The target is the epsilon subunit of DNA-directed RNA polymerase from Staphylococcaceae.

Target sequence: MTVFKVLYQEDKDTRIIREDTQILYVEAETEEQVRKSLKDTNSNIEFVQALSPAHLEYEKNNNEDFKVESID

Starting minibinder, 75 residues: SAEELVRRLIRTGDKSALMFALIELMKKDEAEAKRLVKLLLPRAKEYLRLLRDMRKKVSDEEIKRIILKIIGVLQ

The site on the target spans strands bearing Lys5, Leu7, Glu46, Phe47 and Gln49, loop residues Thr21 and Ser52, and a helical stretch from Ala54 to Asn62. Every structure and outcome here is a computational prediction, and none comes from an assay. Each mutant is compared with the incumbent, the best design so far.

Problem: What happens on swapping Phe20 to Tyr in the binder's second helix?

Solution: The mutant comes out far behind in the prediction. Phe20 rests against target Ala54, His55 and Tyr58, whereas the tyrosine version cannot be placed reliably. The added hydroxyl may be hard to accommodate there.

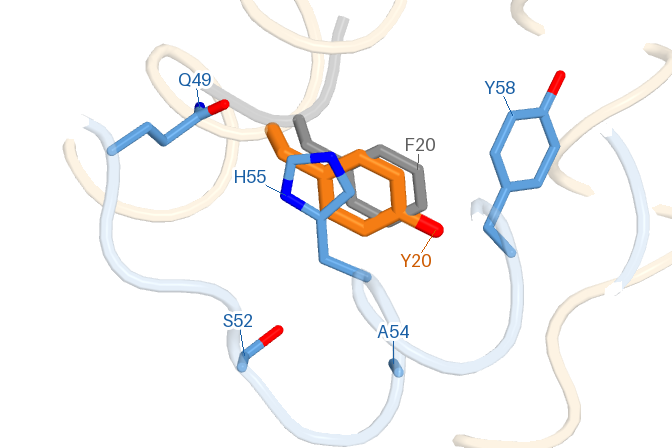
Phe20 to Tyr, with the old side chain gray, the new one orange, and target residues including Ala54, His55 and Tyr58 blue. The close-ups each come from a single predicted structure, whose polar contacts are dashed; only those that persist from model to model count as bonds in the text.

Problem: How does Ala17 to Asp, in the same helix, fare?

Solution: It is predicted to be tolerated, without gain. The backbone hydrogen bond to target Gln49 persists, and Asp adds a salt bridge to target Lys5 and a hydrogen bond to His55. However, it sits near the like charge of target Glu59, and binder Asp14 loses its own bridge to Lys5, so gains and losses may cancel.

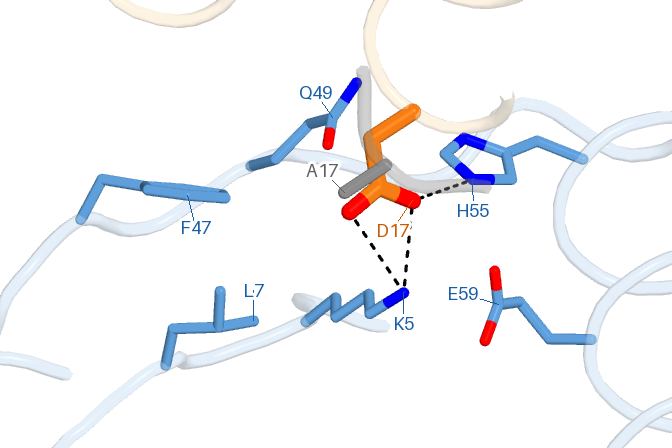
Ala17 to Asp, with target Lys5, Gln49, His55 and Glu59.

Problem: What about swapping binder Phe20 to Asp?

Solution: This is predicted to impair binding severely. No dependable bound arrangement emerges. A small, charged side chain presumably cannot replace a nonpolar ring against the target helix.

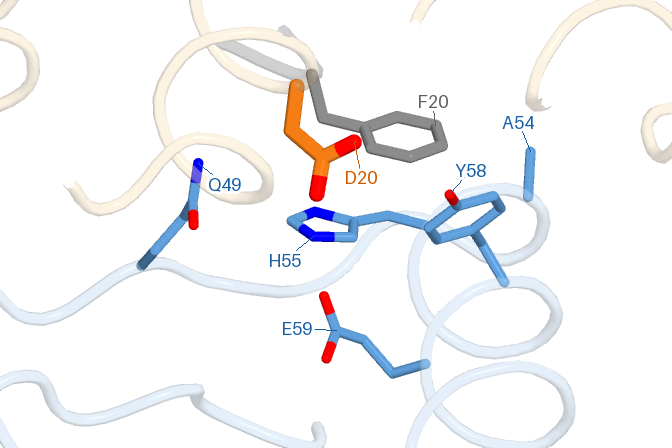
Phe20 to Asp, laid onto the incumbent's pose, with target Ala54, His55 and Tyr58.

Problem: In the loop after the binder's first helix, what does Asp14 to Met do?

Solution: The mutant is expected to be a much weaker binder. Met touches target Lys5, Leu7 and Phe47 but cannot form Asp's salt bridge to Lys5, and binder Ser16 loses its hydrogen bond to that lysine too. New hydrogen bonds elsewhere apparently do not make up for these losses.

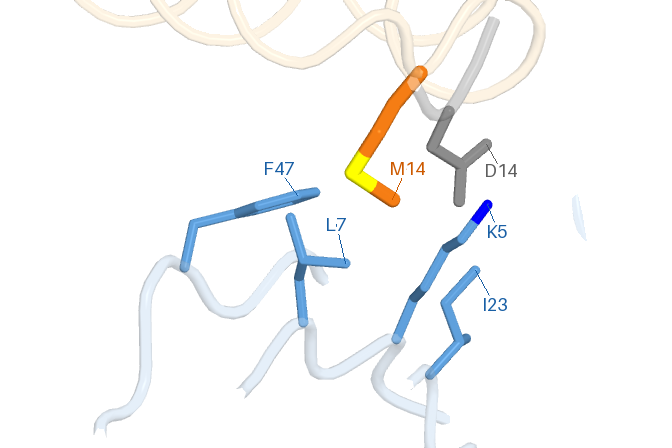
Asp14 to Met, with target Lys5, Leu7 and Phe47.

Problem: What follows from Ser59 to Tyr in a later binder loop?

Solution: The prediction is about level. Ser only grazes target Glu57 and Tyr finds no lasting partner, so little seems at stake.

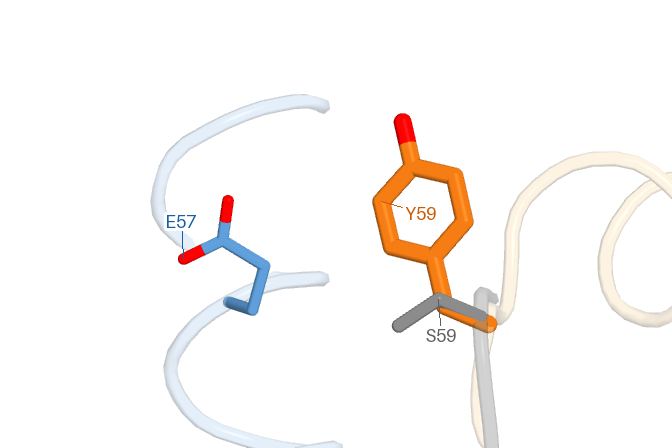
Ser59 to Tyr, with target Glu57.

Problem: How about Lys57 to Asn in the binder's fourth helix?

Solution: Binding is predicted to stay much the same. Lys lies against target Tyr58 and hydrogen-bonds to Asn62. The shorter Asn does neither, which suggests that these contacts are dispensable.

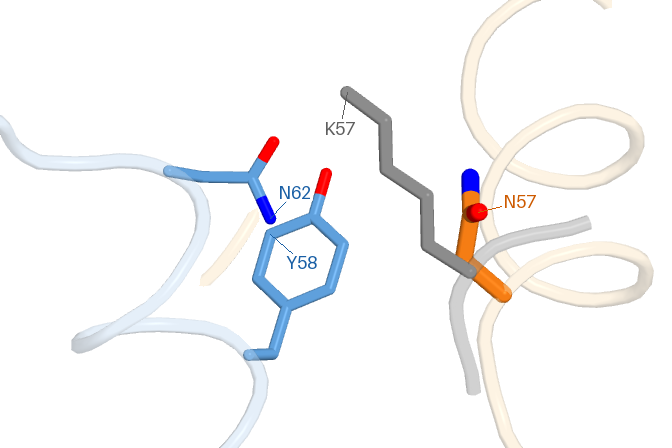
Lys57 to Asn, with target Tyr58 and Asn62.

Problem: What comes of Thr12 to Ile in the binder's first helix?

Solution: The swap is predicted to improve binding greatly, and this mutant becomes the incumbent. Thr touches target Leu7, Thr21 and Glu46, and Ile keeps the latter two, so the contacts alone do not explain the gain. Ile retains threonine's branched shape while replacing its hydroxyl with hydrocarbon, which may suit the nonpolar parts of these neighbours.

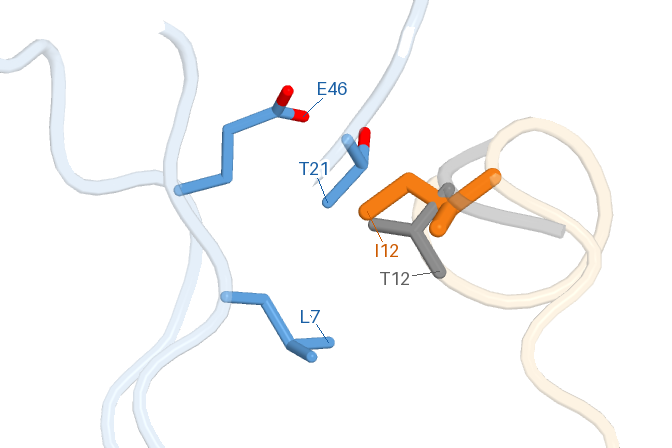
Thr12 to Ile, with target Leu7, Thr21 and Glu46.

Problem: With Ile12 in place, what does Ile63 to Val do in the binder's fifth helix?

Solution: It is predicted to be neutral. Ile merely brushes target Ala54, while the smaller Val settles against it, apparently to little effect.

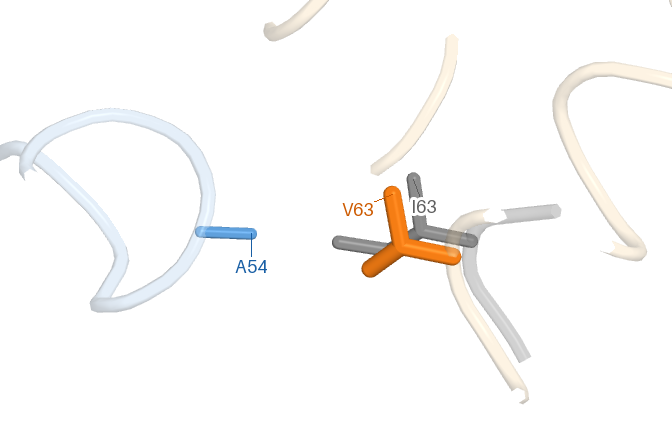
Ile63 to Val, with target Ala54.

Problem: Where does Met26 to Phe, in the binder's second helix, land?

Solution: It comes out roughly even in the prediction. Neither side chain keeps in touch with the target, so the ring has no evident partner.

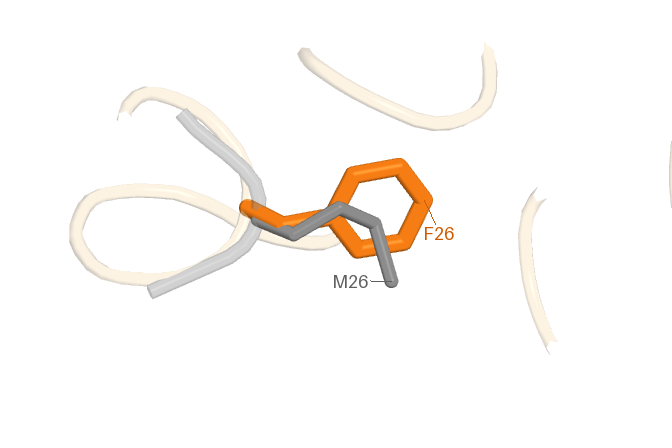
Met26 to Phe, with no target residue near enough to draw.

Problem: And Arg55 to Tyr, in the binder's fourth helix?

Solution: The mutant is expected to bind about as well as the incumbent. Neither residue engages the target steadily. Contacts appear elsewhere, including a hydrogen bond from binder Asp53 to target Tyr58, without apparent benefit.

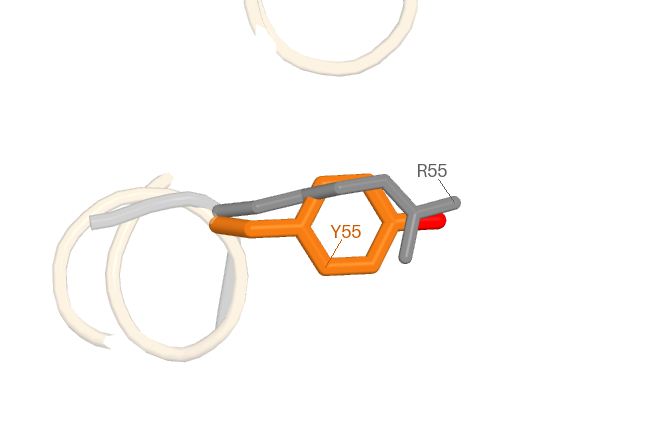
Arg55 to Tyr, with no target residue near enough to draw.

Problem: What happens when binder Ile63 is swapped to Trp?

Solution: This is predicted to be highly damaging. Where Ile skims target Ala54, Trp spreads over Ser52, Ala54 and His55, and binder Phe20 loses its contact with Ala54. The bulky ring may be disturbing the seating of Phe20, so touching more of the target need not help.

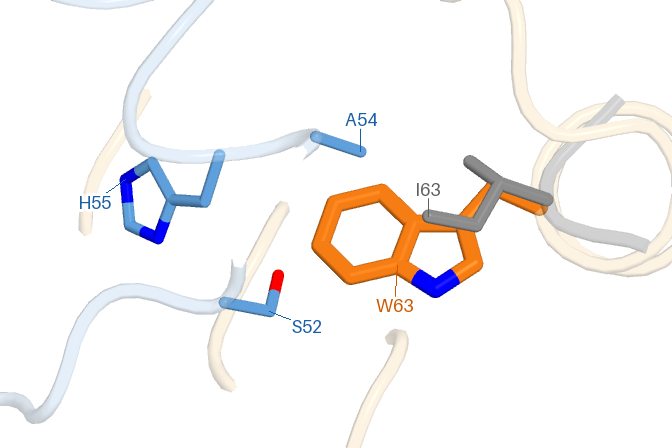
Ile63 to Trp, with target Ser52, Ala54 and His55.

Problem: How does the binder respond to Lys57 to Gly?

Solution: The swap is predicted to be tolerated, with no advantage. Removing the side chain removes the hydrogen bond to target Asn62. As with Asn, that bond seems to contribute little, as is common for hydrogen bonds that compete with water.

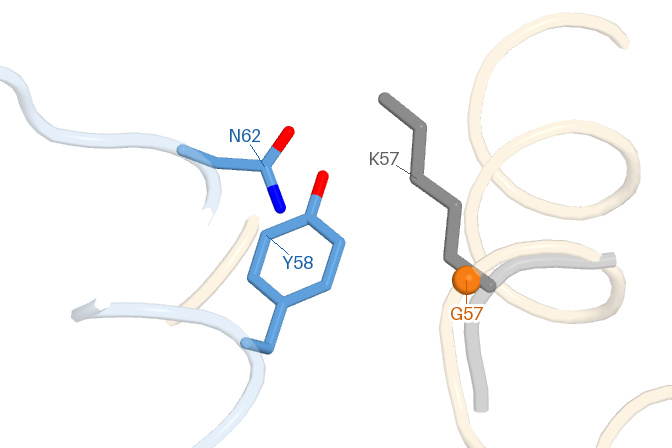
Lys57 to Gly, with target Tyr58 and Asn62.

Problem: What does swapping binder Ile12 to Tyr bring?

Solution: In the prediction, the mutant falls far behind. Tyr leans on target Leu7 and Phe47 in place of Thr21 and Glu46. Binder Arg8 leaves target Glu46, and binder Ser16 loses its hydrogen bonds to target Lys5 and Glu59. The ring is probably too large for a spot that accepts Thr and favors Ile.

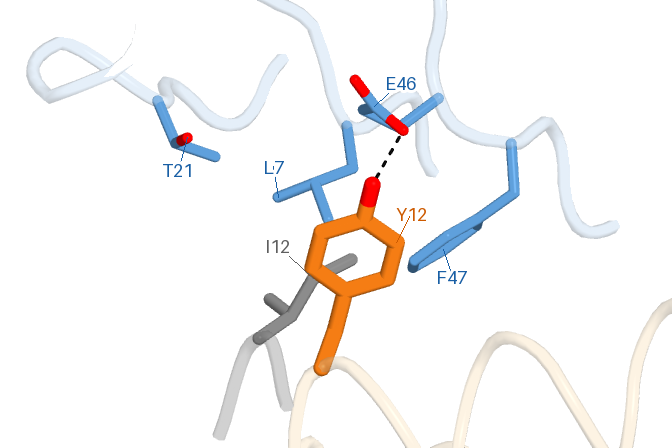
Ile12 to Tyr, with target Leu7, Thr21, Glu46 and Phe47.

Problem: How does Leu5 to Asp, in the binder's first helix, turn out?

Solution: It is predicted to be advantageous, and Asp5 joins Ile12 in the incumbent. Both Leu and Asp lie against target Phe47. Binder Ile12 and Asp14 gain contact with target Leu7, and binder Lys57 with target Tyr58, while binder Arg8 leaves target Glu46. Similar shifts occur in neutral mutants, so the contacts offer no clear explanation.

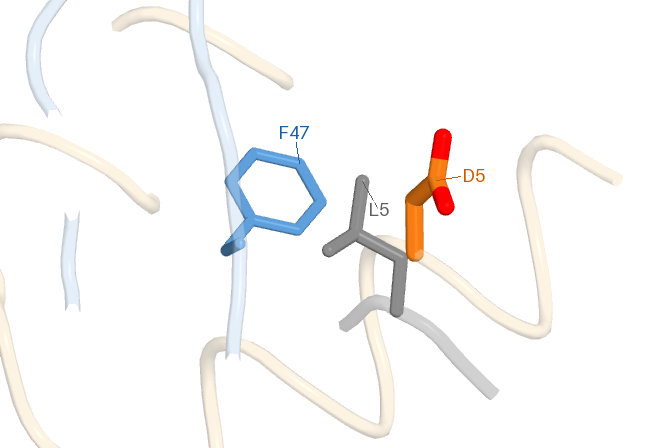
Leu5 to Asp, with target Phe47.

Problem: What is the effect of Ala21 to Arg in the binder's second helix?

Solution: Predicted binding hardly moves. Despite its length and charge, Arg makes only the glancing contact with target Gln49 that Ala makes.

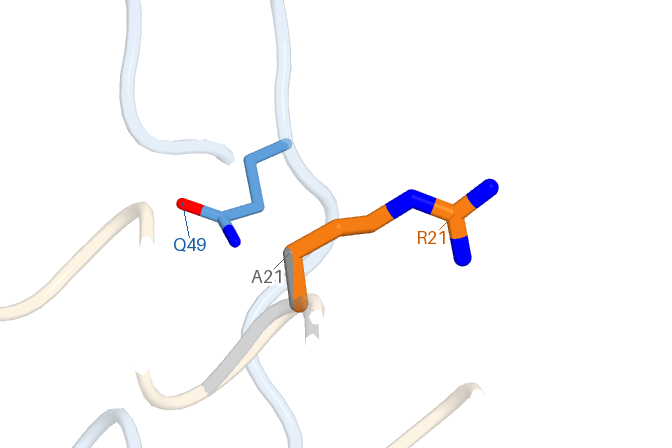
Ala21 to Arg, with target Gln49.

Problem: What about Arg43 to Asn, in a binder loop?

Solution: Mutant and incumbent are about level in the prediction. Neither residue has a stable target contact, so this positive charge appears unnecessary for the interface.

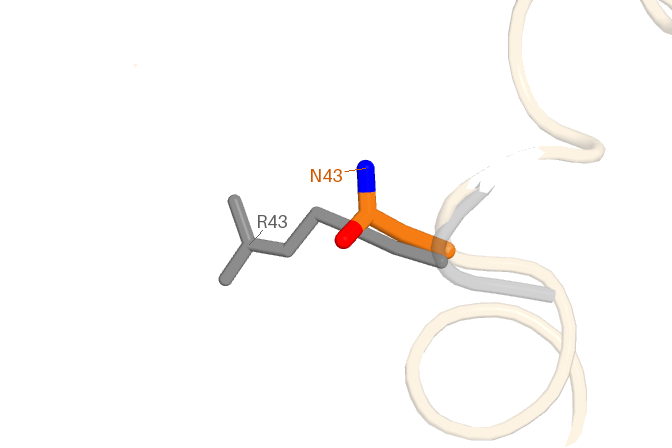
Arg43 to Asn, with no target residue near enough to draw.

The best design overall carries Thr12 to Ile and Leu5 to Asp. It is expected to be a much stronger binder than the starting design, and its interface is modelled with confidence.

Final sequence: SAEEDVRRLIRIGDKSALMFALIELMKKDEAEAKRLVKLLLPRAKEYLRLLRDMRKKVSDEEIKRIILKIIGVLQ

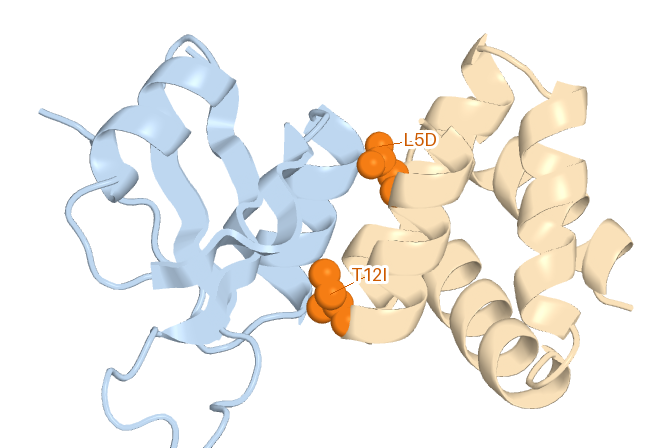
The whole final complex, with the target pale blue, the binder pale orange, and side chains that differ from the start as orange spheres.

What, then, does this target want? The predictions favor Phe at binder position 20, against target Ala54, His55 and Tyr58, and a compact, branched, nonpolar Ile at position 12, against target Leu7, Thr21 and Glu46. They also favor polar partners for target Lys5: a salt bridge from binder Asp14, accompanied by a hydrogen bond from Ser16, whose role is not tested separately. Beside target Phe47, binder position 5 does better with Asp than Leu, for unclear reasons.

Binder positions 17, 21, 26, 43, 55, 57 and 59 accept the swaps tried, without benefit. The predictions argue against adding a hydroxyl or negative charge at position 20, trading the acid at 14 for a nonpolar chain, and putting a large aromatic ring at 12 or 63.